Client: The starting design is a 77-residue minibinder against a bacterial DUF2513 domain-containing protein. How does it sit?

Target: MKRDMDLVRLILLEIENKYRSTAIYDLVIEGYDTETVAYHCKILYEAGLISNYKAQYADNEIYGFGVGSLTWDGNDFLEKIRDDSQWKKVKDTITQKGLPMVIETIKSVANAFISAAVEGITNSILKG

Starting design: MTERERLKKPFIRYLILRNEIRQGEDVSPGDYAILNAIGEELPGLQQPDPAVEAVIDAPHVNLAAAEAAFEEFIARQ

In silico complex, binder last:
């Protein structure tokens, strides 16, 4: 199963929106089947971006799964890609440069856009 | 979605979690919280039910058997 970074972003947003104090069950992302969403949650857990993942099985196939909250790193990653306009710019840059669509490249490109924006704002405040 | 359709997934999840406990698998405090929440939503699950116990006792959960147990359960509600 290929990793889908658009789905990763949607999962992180949905977990942030729904998490209260206990595991989220029946996490559904429109347009994606249960097996696909579960796989992405599993690897997000392995990457340390969400706090828990546990699958439930019937007939030796996934029946459902539970997830925890965003971790500290999960929150920071989401902040870099939360905005639709920013996410589009990051993806377009990666595609145009022929780079792999992986977390490290996404972070690097997002950080470059964030650093440019922060530098401009900071210069205005400090010099004003 | 009907109330019957909404209850099917929690019911079968309950059976899977009970099966995991019965098989001696480690379960988290979060798993027990789920069992309690489903038990409150489906109070009839506290009553003895041979079809439910057969699913829980099996070495692995058989989905067709779990679905049949659900149909018997909902018919009694």
């Amino acid at each position: 199963m290929k990793r889908d970074m658009d789905l990763v972003r949607l999962i992180l947003l949905e977990i942030e929106n729904k998490y209260r104090s206990t595991a989220i069950y029946d996490l559904v992302i429109e347009g994606y089947d249960t097996e696909t969403v579960a796989y992405h949650c599993k690897i997000l857990y392995e990457a340390g971006l969400i706090s828990n993942y546990k699958a439930q099985y019937a007939d030796n196939e996934i029946y459902g799964f539970g997830v925890g909250s965003l971790t500290w790193d999960g929150n920071d990653f989401l902040e870099k890609i939360r905005d639709d306009s920013q996410w589009k710019k990051v993806k377009d840059t990666i595609t145009q440069k022929g780079l792999p669509m992986v977390i490290e490249t996404i972070k690097s490109v997002a950080n470059a856009f964030i650093s440019a924006a922060v530098e401009g704002i900071t210069n205005s405040i400090l010099k004003g | 979605m009907t109330e019957r359709e909404r209850l099917k997934k929690p019911f079968i999840r309950y059976l899977i979690l009970r099966n995991e406990i019965r098989q001696g698998e480690d379960v988290s405090p979060g798993d027990y919280a789920i069992l309690n929440a489903i038990g409150e939503e489906l109070p009839g699950l506290q009553q003895p039910d041979p079809a439910v116990e057969a699913v829980i006792d099996a070495p692995h959960v058989n989905l067709a058997a779990a679905e049949a147990a659900f149909e018997e359960f909902i018919a009694r509600q």

Consultant: It lies against the target's strands and neighbouring loops. From binder helix 1, Lys9, Ile12 and Ile16 gather around target Tyr63, while Arg13 reaches target Tyr25, Asp26 and Gln56. Binder Glu20 and Asp31 form salt bridges with target Lys54, and binder Ile34 rests on target Tyr25. Binder Val61 and Leu63 meet target Ala58 and Asp59. These structures and all effects on binding are computed estimates, plausible but unmeasured.

Client: How would you characterise the impact of the binder mutation D31N on the bound state?

Consultant: The bound state is predicted to be about unaltered, so the starting design remains the running best. Asparagine gives up helix 2's salt bridge and only grazes target Lys54. That charge pair seems dispensable here, perhaps because binder Glu20 also pairs with the lysine.

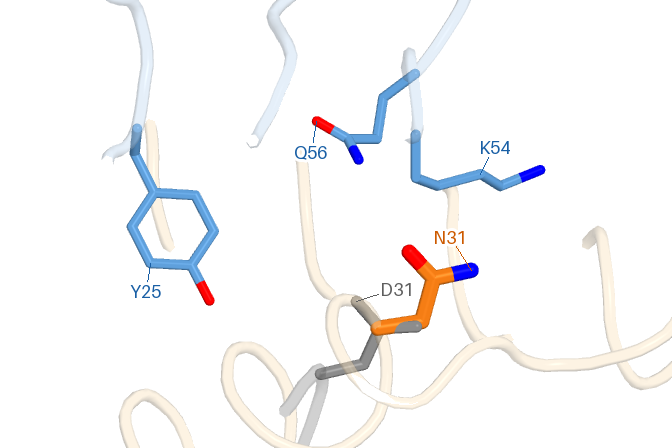
D31N, with the old side chain gray, the new one orange, and target Tyr25, Lys54 and Gln56 blue. Throughout, dashed lines are the polar contacts of just the one model drawn; some don't hold up in repeat predictions, and the text doesn't count them.

Client: How does I12K alter the interaction?

Consultant: The predicted interaction is diminished. Ile12 lies against target Tyr63, whereas the lysine variant cannot be placed with confidence. A flexible, charged side chain probably makes a poor substitute for a compact hydrophobic one beside that ring.

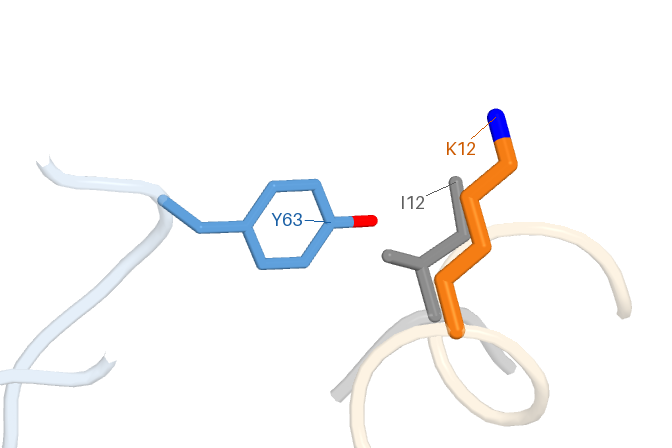
I12K beside target Tyr63.

Client: Quick check on E20W: gain, loss, or wash?

Consultant: A large predicted loss. Tryptophan cannot replace Glu20's salt bridge from helix 1 to target Lys54. With no reliable arrangement to inspect, the cause could be the missing charge, the added bulk, or both.

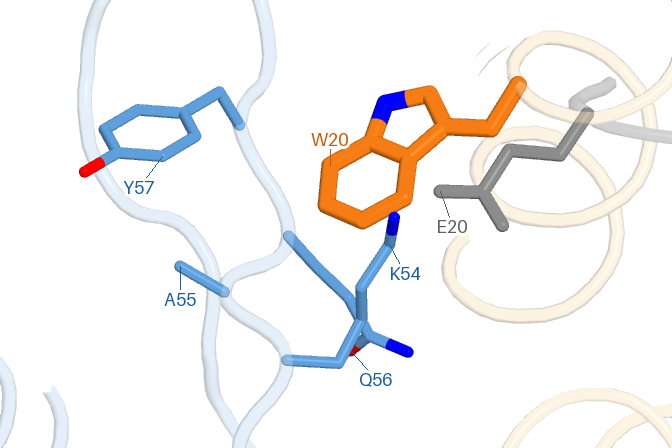
E20W with target Lys54, Ala55, Gln56 and Tyr57.

Client: What does L63V do to the bound state?

Consultant: It is predicted to be destabilised. Binder Leu63, in helix 4, nestles against target Ala58 and Tyr63 and makes a backbone hydrogen bond to target Asp59. The variant's placement is uncertain; shorter, beta-branched valine may fail to span that patch.

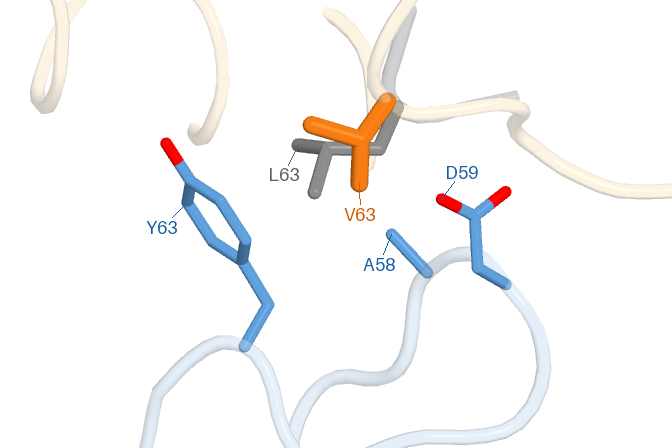
L63V with target Ala58, Asp59 and Tyr63.

Client: How does the interaction respond to V27L?

Consultant: It is enhanced in the prediction, and V27L joins the running best. This binder loop residue only brushes target Lys54, whether valine or leucine, so the contacts do not explain the improvement.

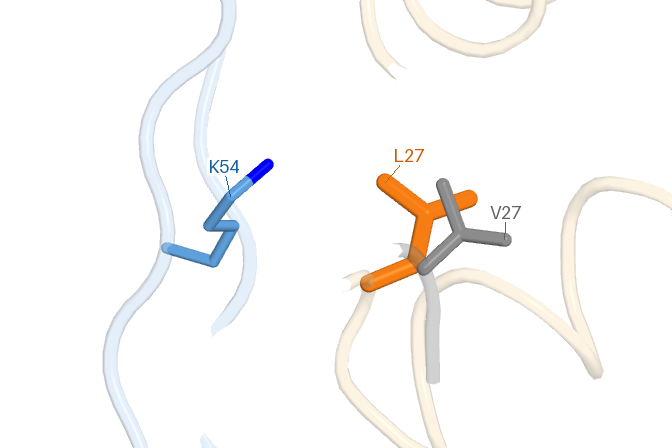
V27L near target Lys54.

Client: Is L63W a gain, a loss, or a wash?

Consultant: A large computed loss. Leucine's fit against target Ala58 and Tyr63 gives way to a complex with no dependable geometry. The indole is plausibly too big for the space.

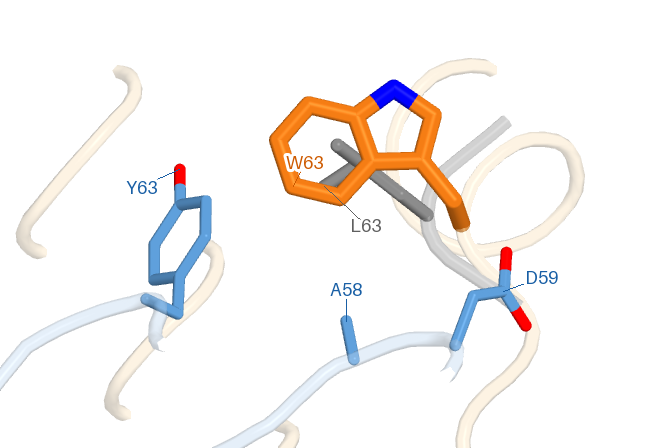
L63W with target Ala58, Asp59 and Tyr63.

Client: How does the bound state fare with I16M?

Consultant: It is strongly destabilised, by prediction. Ile16, in helix 1, presses against target Gln56 and Tyr63, and the methionine variant has no convincing placement. A longer, more flexible chain may lack the shape this spot needs.

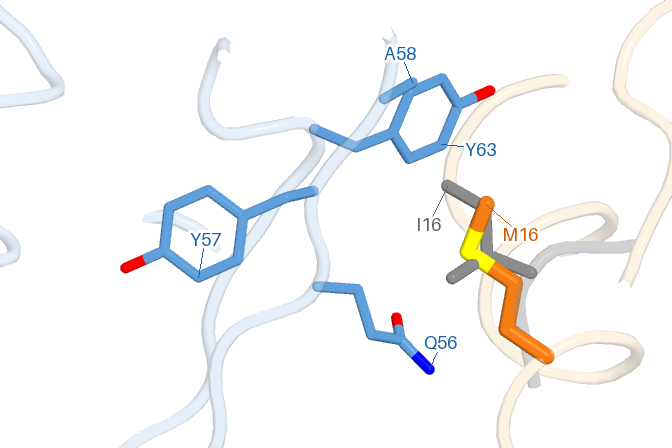
I16M with target Gln56, Tyr57, Ala58 and Tyr63.

Client: What happens to the interaction with I12A?

Consultant: It is expected to be diminished. Alanine still touches target Tyr63, but a methyl group presumably covers less of the ring. Together with I12K, this suggests the position needs hydrophobic bulk.

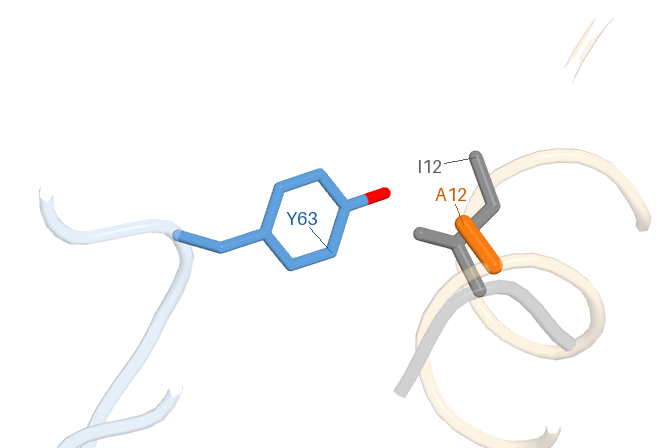
I12A beside target Tyr63.

Client: Gain, loss, or wash for L63H?

Consultant: A predicted loss. Histidine retains the contacts with target Ala58 and Tyr63 and the backbone hydrogen bond to target Asp59, so contacts alone do not account for it. A polar ring may suit this nonpolar patch less well than leucine.

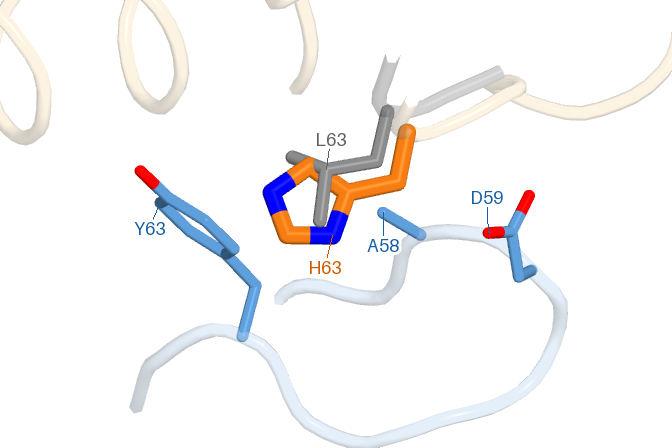
L63H with target Ala58, Asp59 and Tyr63.

Client: What is the impact of I16L on the bound state?

Consultant: The modelled bound state is strongly destabilised. Leucine matches isoleucine in size, yet no trustworthy arrangement emerges. Since methionine also fares badly, isoleucine's beta-branched shape probably matters against target Gln56 and Tyr63.

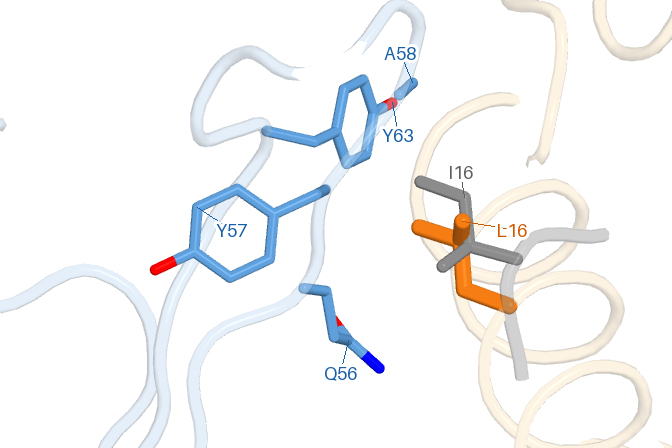
I16L with target Gln56, Tyr57, Ala58 and Tyr63.

Client: How does K9H change the interaction?

Consultant: It leaves the predicted interaction essentially unaltered, so Lys9 stays. In the running best, this lysine leans on target Tyr63, hydrogen bonds to its backbone and forms a salt bridge with target Asp26. Histidine still lies against the tyrosine and hydrogen bonds to both residues, which apparently compensates.

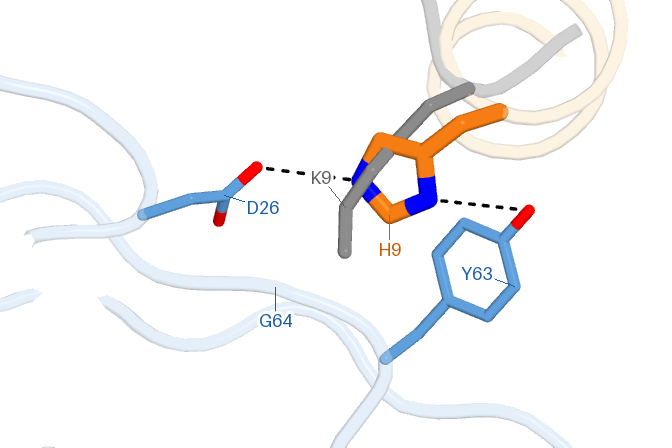
K9H with target Asp26, Tyr63 and Gly64.

Client: And S28T: gain, loss, or wash?

Consultant: A computed gain, carried forward alongside V27L. Serine in this binder loop only skims target Asn52, whereas threonine settles against target Lys54. Its extra methyl group may supply a small nonpolar surface for the lysine's hydrocarbon stem.

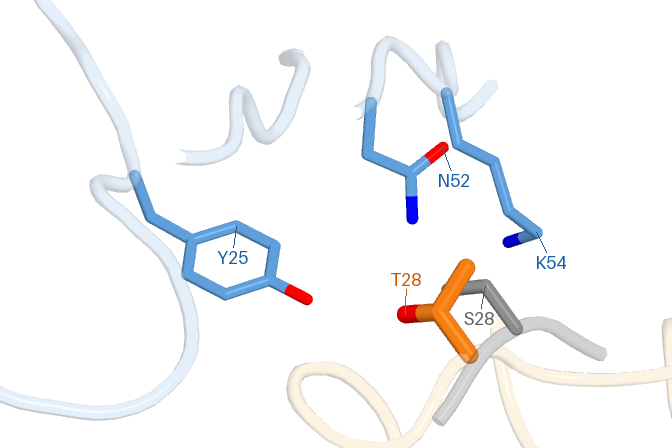
S28T with target Tyr25, Asn52 and Lys54.

Client: How does N62R affect the bound state?

Consultant: The bound state is expected to be much the same, and Asn62 is kept. Either residue in this binder loop makes only glancing contact with target Asp59. Placing a positive charge near that acid yields no salt bridge.

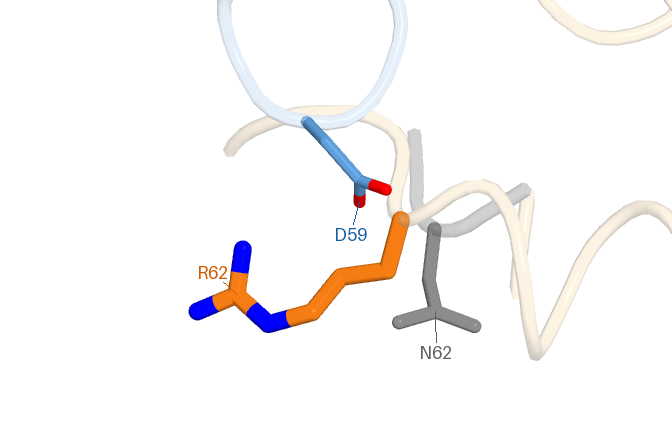
N62R near target Asp59.

Client: What does D31P do to the interaction?

Consultant: The predicted interaction is greatly diminished. In the running best, Asp31 makes backbone and side-chain hydrogen bonds to target Tyr25 and lies against target Lys54, forming a salt bridge. Proline holds no lasting contact, and binder Gly30 also loses its backbone hydrogen bond to target Tyr25, although binder Pro29 gains contact with target Asn52. Asparagine's neutral result in the starting design suggests that the damage goes beyond charge: proline lacks an amide hydrogen and may distort the backbone.

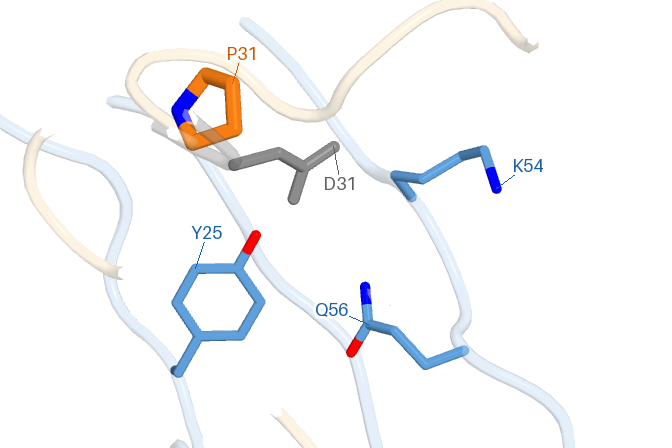
D31P with target Tyr25, Lys54 and Gln56.

Client: Does I34L come out as a gain, a loss, or a wash?

Consultant: A predicted gain, and it enters the running best. Both side chains reach from helix 2 onto target Tyr25. Meanwhile, binder Arg13 leaves that tyrosine and trades its hydrogen bond to target Gln56 for packing against it. Leucine may fit the ring better, though that cannot be separated from the arginine's shift.

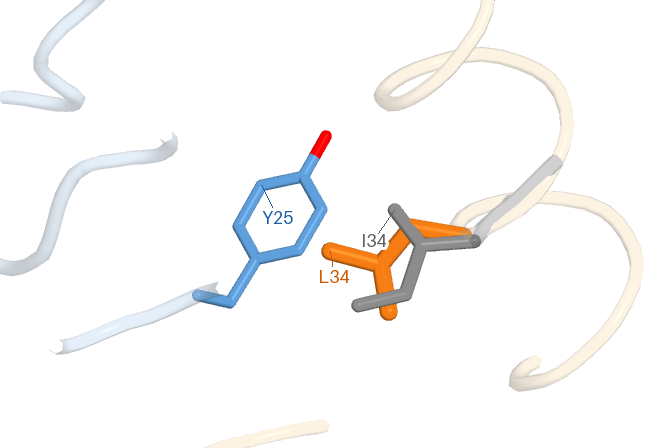
I34L beside target Tyr25.

Client: How would you describe the bound state with N62S?

Consultant: About unaltered in the prediction, so Asn62 stays. Serine, like asparagine and arginine, scarcely reaches target Asp59, suggesting that this side chain contributes little.

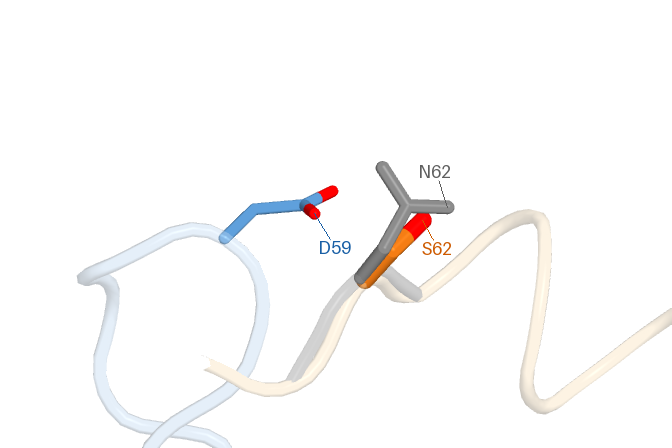
N62S near target Asp59.

Client: Which design is best overall?

Consultant: The one carrying V27L+S28T+I34L. It is predicted to bind far better than the starting design, with a confidently modelled interface.

Final design: MTERERLKKPFIRYLILRNEIRQGEDLTPGDYALLNAIGEELPGLQQPDPAVEAVIDAPHVNLAAAEAAFEEFIARQ

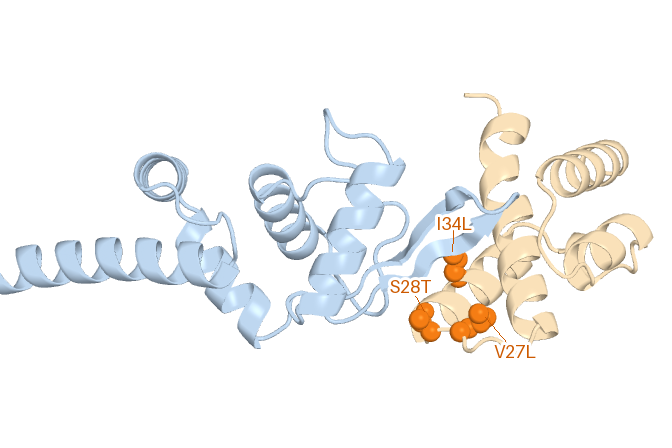
The whole final complex, with the target pale blue, the binder pale orange and the V27L+S28T+I34L side chains as orange spheres.

Client: What does this target want from a binder?

Consultant: The predictions favor closely fitted aliphatic side chains around target Tyr63: isoleucine at binder positions 12 and 16, and leucine at 63. They also favor binder Leu34 against target Tyr25, Thr28 against target Lys54 and, for unclear reasons, Leu27.

Around that packing, the favored design pairs binder Glu20 and Asp31 with target Lys54, and binder Lys9 and Arg13 with target Asp26. Backbone hydrogen bonds tie binder Gly30 and Asp31 to target Tyr25, and binder Val61 and Leu63 to target Asp59.

The binder appears to tolerate histidine at 9, arginine or serine at 62 and, at least in the starting design, asparagine at 31. The predictions argue against lysine or alanine at 12 and valine or histidine at 63. They argue most strongly against tryptophan at 20 or 63, proline at 31, and even such conservative replacements as leucine or methionine at 16.